Target, the bacterial ribonuclease VapC: MTYLLDSNVCIRLINNSSLVVTNRLASLQPEDIVISTITLLELYYGAYRSIQLERNLAILQRFFSQFNIIHLDSAAAVIAGRLRAELAASGTPIGPYDVQIAAIAMANNLILVTHNTREFGRVNGLQIEDWEEES

Starting nanobody, numbered sequentially along the chain: EVQLVESGGGVVQPGGSLRLSCAASGFILSDYFMSWVRQAPGKGPEWVSSILALFWMKLYADSVKGRFTISRDNSKNTLYLQMNSLRPEDTALYYCARDTDLRDSDDYEVSSQGTLVTVSS

All structures and outcomes here came from a structural model, so they are plausible predictions that have not been checked by measurement.

The first mutant changed the nanobody's alanine 53 to proline and leucine 54 to valine, and computed binding went up. Pro53 lay against the target's Asn16, as alanine had. The shorter Val54 kept target Phe63 but let go of Leu13, and the binder's Lys58 gained a backbone hydrogen bond to target Arg62. Proline may have stiffened the loop in a useful shape, though neither mutation was tested alone. This became the baseline.

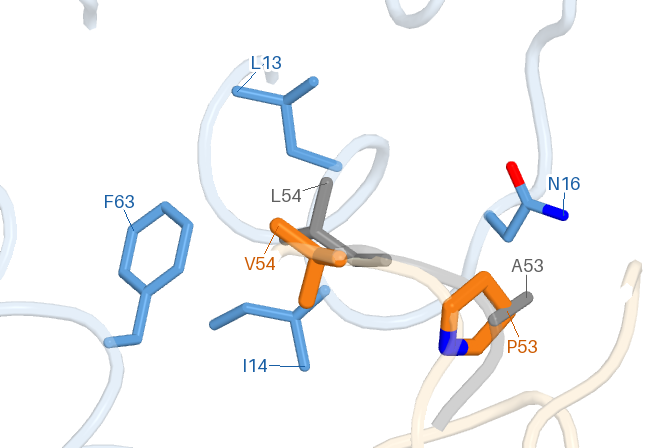
Leucine 54 to valine and alanine 53 to proline, with old side chains gray, new ones orange, and target Leu13, Ile14, Asn16 and Phe63 blue. The close-ups each come from a single predicted structure, whose polar contacts are dashed; the text counts only contacts that most of the models share.

Changing tyrosine 32 to leucine and phenylalanine 55 to isoleucine greatly reduced predicted binding. The binder's Tyr32 had no lasting contact with VapC, but its Phe55 had rested against target Phe63, Gln66 and Phe67. The mutant could not be placed reliably, so its contacts were unknown. Removing a ring from that aromatic cluster was a plausible cost, although Tyr32 might also have supported the nanobody's own structure.

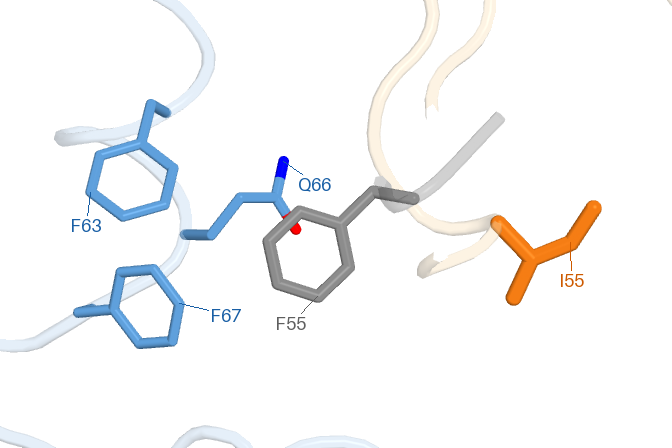
Phenylalanine 55 to isoleucine, beside target Phe63, Gln66 and Phe67.

With threonine 100 to serine and arginine 103 to phenylalanine, the design ranked far better. The binder's Thr100 had only grazed target Asn15, whereas Ser100 hydrogen-bonded to Gln52 and, through its backbone, to Arg55. Position 103 traded a backbone hydrogen bond to target Ser50 for packing against Ile11, Leu43, Gly46 and Ala47, a nonpolar patch that should suit a ring better than a charge. Either mutation could have driven the gain, and both were carried forward.

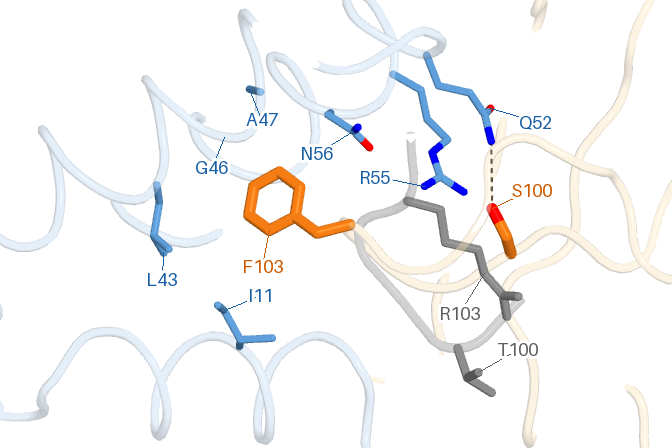
Arginine 103 to phenylalanine and threonine 100 to serine, with target Ile11, Leu43, Gly46, Ala47, Gln52 and Arg55.

Computed binding went down sharply with phenylalanine 55 to lysine and leucine 102 to threonine. The binder's Phe55 had touched target Leu25, Phe63, Gln66 and Phe67, while lysine found no stable partner. At 102, threonine added a hydrogen bond to target Asn15 but gave up leucine's packing against Ile14, Asn56 and Ile59. Both mutations put polar groups on largely greasy surfaces, which probably outweighed the extra bond. Neither was kept.

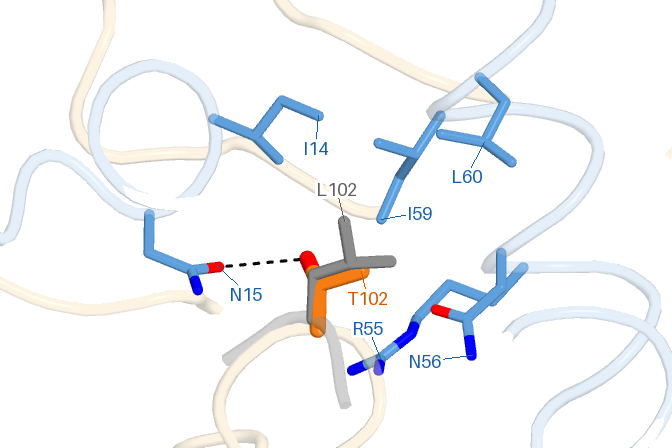
Leucine 102 to threonine, near target Ile14, Asn15, Asn56 and Ile59.

The mutant combining phenylalanine 33 to tyrosine with leucine 59 to phenylalanine ranked far worse. In the baseline, the binder's Phe33 sat against target Ile14, Asn15, Arg55 and Ile59, and its Leu59 against target Ala58, Ile59 and Arg62. No trustworthy arrangement emerged for the mutant. Both replacements were larger, so crowding against the target helix was one possible explanation.

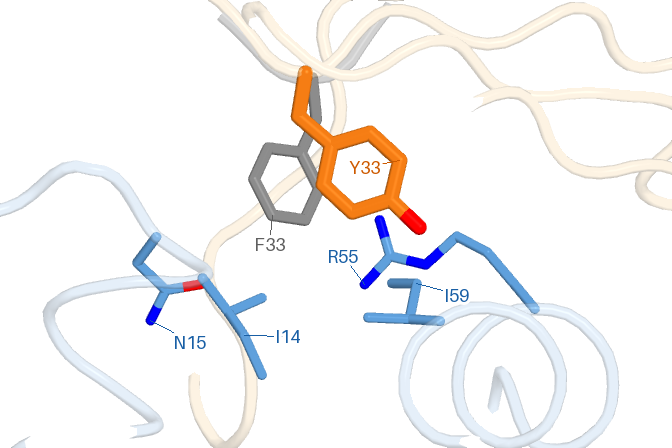
Phenylalanine 33 to tyrosine, laid onto the earlier design's pose, with target Ile14, Asn15, Arg55 and Ile59.

Predicted binding was reduced by leucine 102 to valine together with aspartate 106 to asparagine. The binder's Val102 kept the same target partners as leucine, packing against Ile14, Asn56 and Ile59 with a backbone hydrogen bond to Asn15. Position 106 lost its contact with target Ile51, and the binder's Phe33 slipped off target Ile14 and Asn15. The shorter valine may have filled its site less well, but its share could not be separated from that of the change at 106.

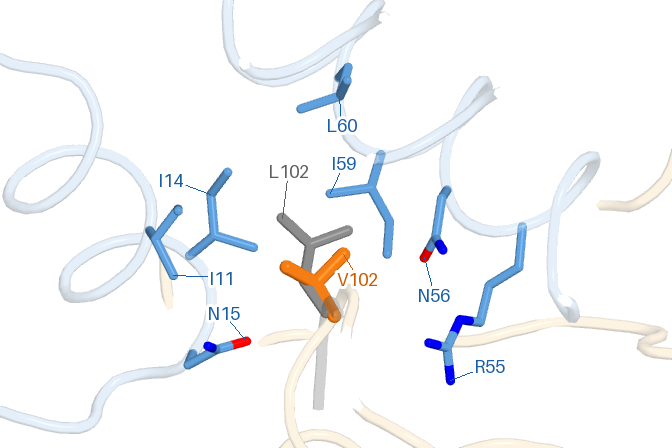
Leucine 102 to valine, among target Ile14, Asn15, Asn56 and Ile59.

A mutant carrying leucine 52 to tryptophan and aspartate 99 to leucine was predicted to bind much worse. The binder's Leu52 had touched target Ile59, while tryptophan reached Ile14 and Phe63 and hydrogen-bonded to the Ile14 backbone. At 99, aspartate had formed a salt bridge with target Arg55 and a hydrogen bond with Gln52, and leucine merely brushed Arg55. The new tryptophan contacts apparently could not make up for that.

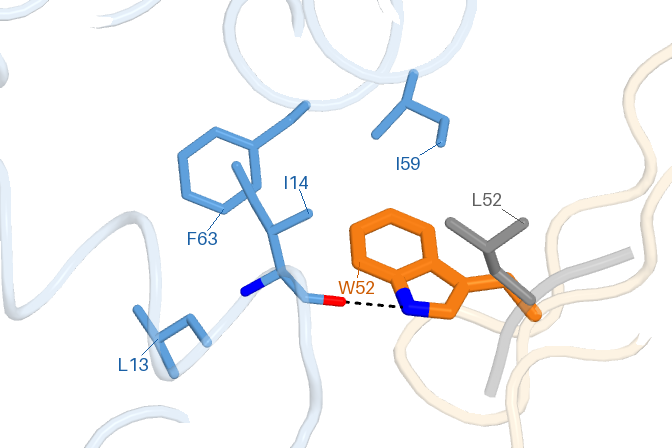
Leucine 52 to tryptophan, with target Leu13, Ile14, Ile59 and Phe63.

Aspartate 99 to leucine on its own also ranked far worse than the baseline. Leucine lay against target Arg55 but could neither pair with its charge nor hydrogen-bond to Gln52. A new hydrogen bond from the binder's Tyr108 to that arginine did not rescue it. This mutation alone was therefore enough for a large predicted loss, most likely because the arginine needed an acidic partner.

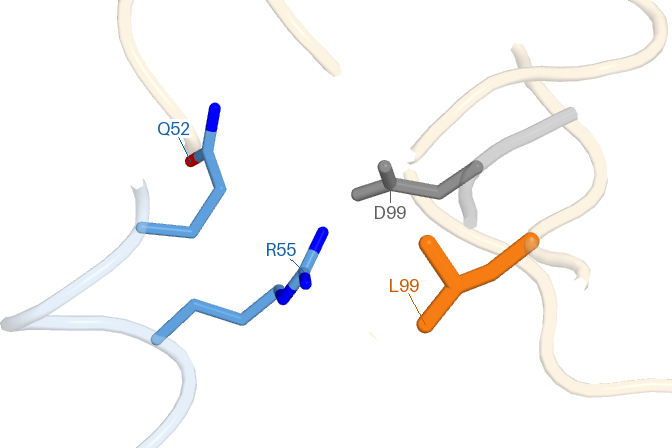
Aspartate 99 to leucine, facing target Gln52 and Arg55.

Mutating aspartate 101 to phenylalanine improved predicted binding. Aspartate had touched only target Asn15, whereas the ring settled among Ile11, Ile14, Asn56, Ile59 and Leu60, and the backbone hydrogen-bonded to Asn15. Burying an aromatic group in this mostly hydrophobic pocket probably explained the gain.

The surrounding loop rearranged too. The binder's Leu102, which had occupied part of that pocket, moved to target Gly46, and its Phe103 was left with a backbone hydrogen bond to target Arg55. The binder's Asp99 lost its bond to target Gln52 but kept the salt bridge, suggesting that the charge pair mattered more. This mutant became the baseline.

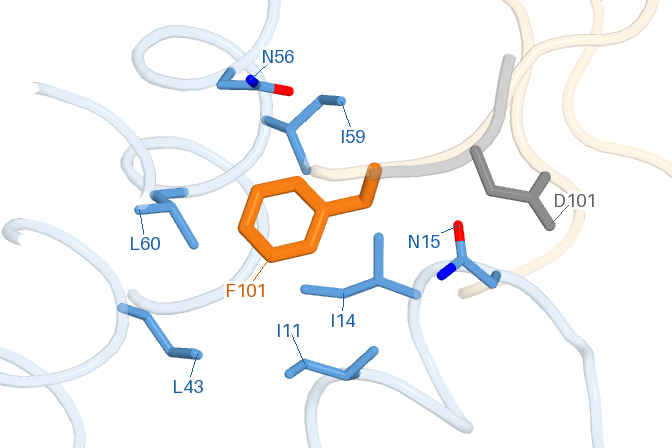
Aspartate 101 to phenylalanine, with target Ile11, Ile14, Asn15, Asn56, Ile59 and Leu60.

Tyrosine 108 to phenylalanine left predicted binding essentially unchanged. The tyrosine had only skimmed target Gln52 and Arg55, and phenylalanine made no persistent contact. The hydroxyl seemed to contribute little at this edge of the interface, and the baseline kept its tyrosine.

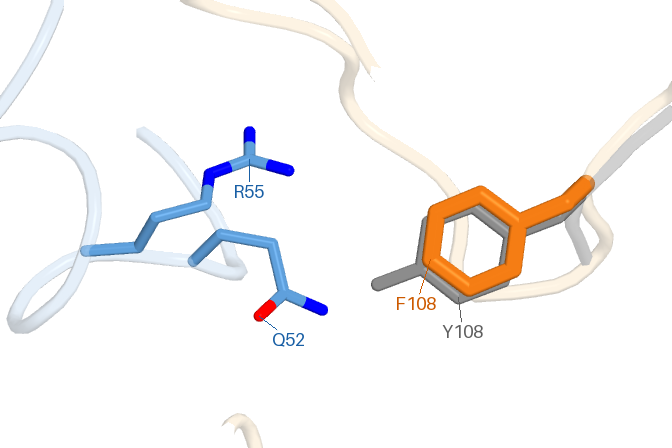
Tyrosine 108 to phenylalanine, near target Gln52 and Arg55.

Pairing leucine 52 to glutamate with aspartate 99 to tryptophan sent computed binding far down. The model gave no dependable placement, leaving only the old contacts to reason from. Glutamate put a charge where the binder's Leu52 had met target Ile59, and tryptophan removed the acid that paired with target Arg55. The result fitted the earlier losses at 99, though either mutation could have contributed.

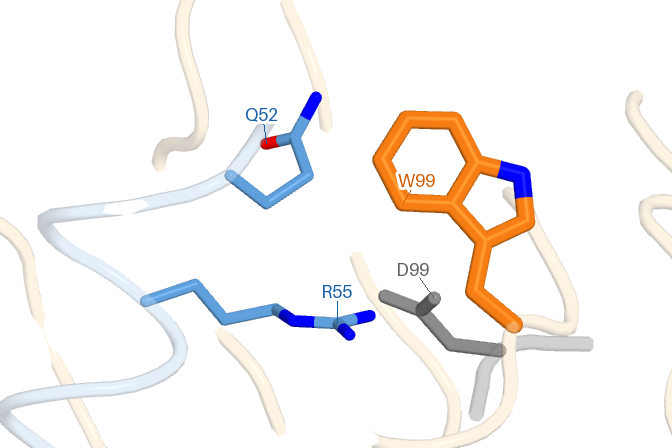
Aspartate 99 to tryptophan, beside target Gln52 and Arg55.

The mutant with serine 100 to arginine and phenylalanine 101 to glycine ranked worse. The binder's Ser100 had been hydrogen-bonding to target Asn15 and Arg55, and arginine held on to neither. Glycine made a backbone hydrogen bond to target Arg55 but had no side chain for the pocket. The binder's Leu102 moved back onto target Ile14 and Ile59, which may have cushioned the loss of the ring.

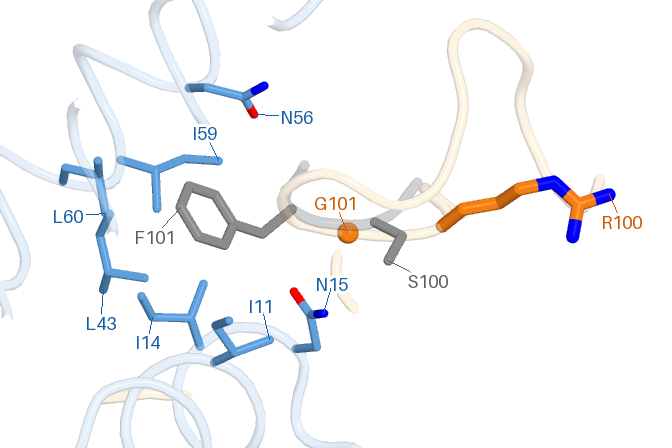
Phenylalanine 101 to glycine and serine 100 to arginine, with target Ile11, Ile14, Asn15, Asn56, Ile59 and Leu60.

After phenylalanine 103 to tyrosine, the design ranked about level with the baseline. A backbone hydrogen bond to target Arg55 gave way to glancing contact with Gln52 and Arg55. Since the ring at 103 had already left its nonpolar patch, an added hydroxyl probably had little to disturb. The mutation was not adopted.

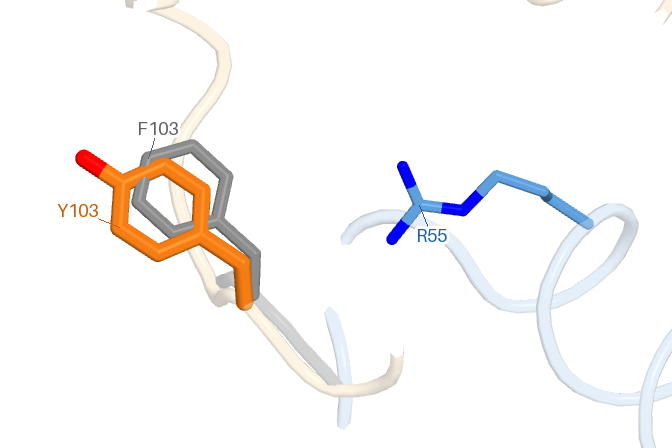
Phenylalanine 103 to tyrosine, next to target Arg55.

Glutamate 109 to proline made no appreciable difference to computed binding. Neither residue had a sustained contact with VapC, and the loop apparently tolerated both the lost charge and the more restricted backbone. The baseline stayed as it was.

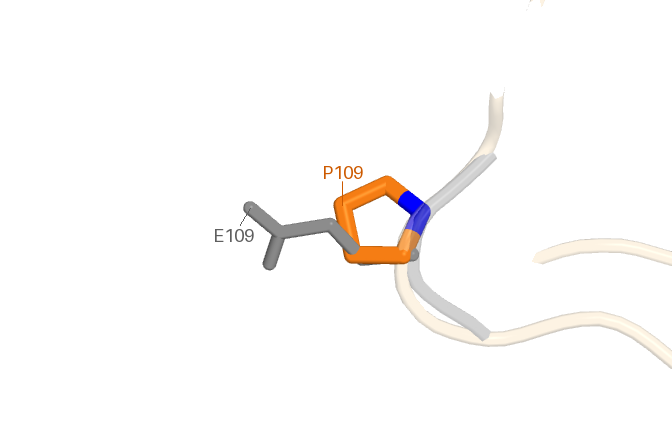
Glutamate 109 to proline, with no target residue close enough to be drawn.

Predicted binding was also about the same with aspartate 31 to arginine and phenylalanine 103 to tyrosine. Position 31 kept its hydrogen bond to target Asn16 despite the charge reversal, presumably because that bond came from the backbone. The binder's Tyr103 again made only slight contact with target Gln52 and Arg55. Neither mutation was carried forward.

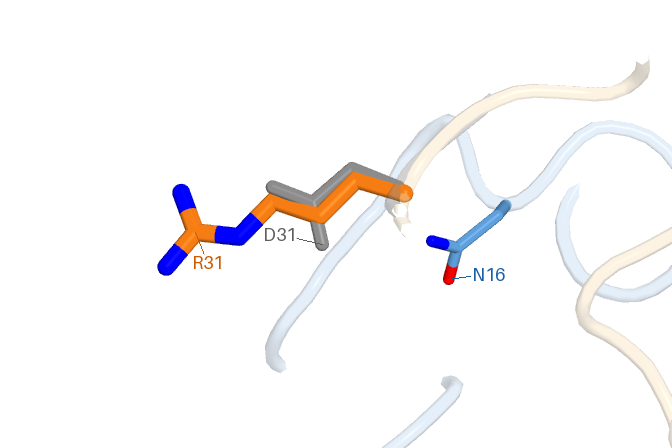
Aspartate 31 to arginine, beside target Asn16.

The best design overall combined alanine 53 to proline, leucine 54 to valine, threonine 100 to serine, aspartate 101 to phenylalanine and arginine 103 to phenylalanine. It ranked far better than the starting nanobody, and its interface was modelled with confidence.

Its sequence was: EVQLVESGGGVVQPGGSLRLSCAASGFILSDYFMSWVRQAPGKGPEWVSSILPVFWMKLYADSVKGRFTISRDNSKNTLYLQMNSLRPEDTALYYCARDSFLFDSDDYEVSSQGTLVTVSS

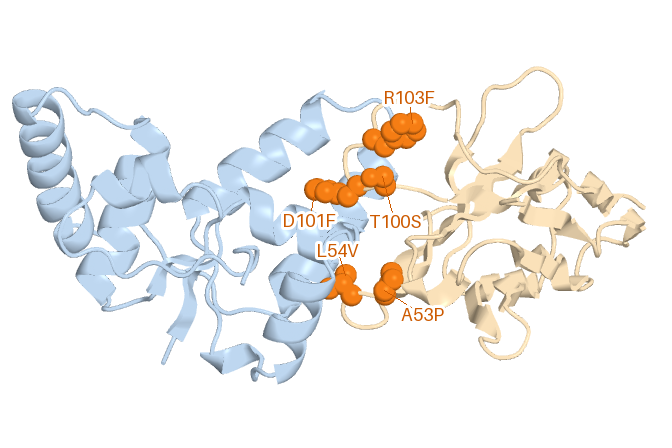
The whole final complex, with VapC pale blue, the nanobody pale orange, and side chains that differ from the start as orange spheres.

Taken together, the predictions favored a binder that covered VapC's hydrophobic helical surface while meeting its Arg55 with an acid. The clearest evidence, from single mutations, supported aspartate at binder position 99 for that salt bridge and phenylalanine at 101 for the pocket lined by target Ile11, Ile14, Ile59 and Leu60.

Paired mutations pointed, less directly, to the binder's Pro53 and Val54, a small hydrogen-bonding residue at 100 and an aromatic at 103. They also favored keeping its Phe55 against target Phe63 and Phe67, its Phe33, Leu52 and Leu59 around target Ile59, and leucine at 102. Binder positions 31, 108 and 109 tolerated the replacements tried. The changes to avoid, by these predictions, were removing the acid at 99 and, more tentatively, stripping the ring from 101, putting polar or charged groups at 52, 55 or 102, and adding bulk at 33 and 59.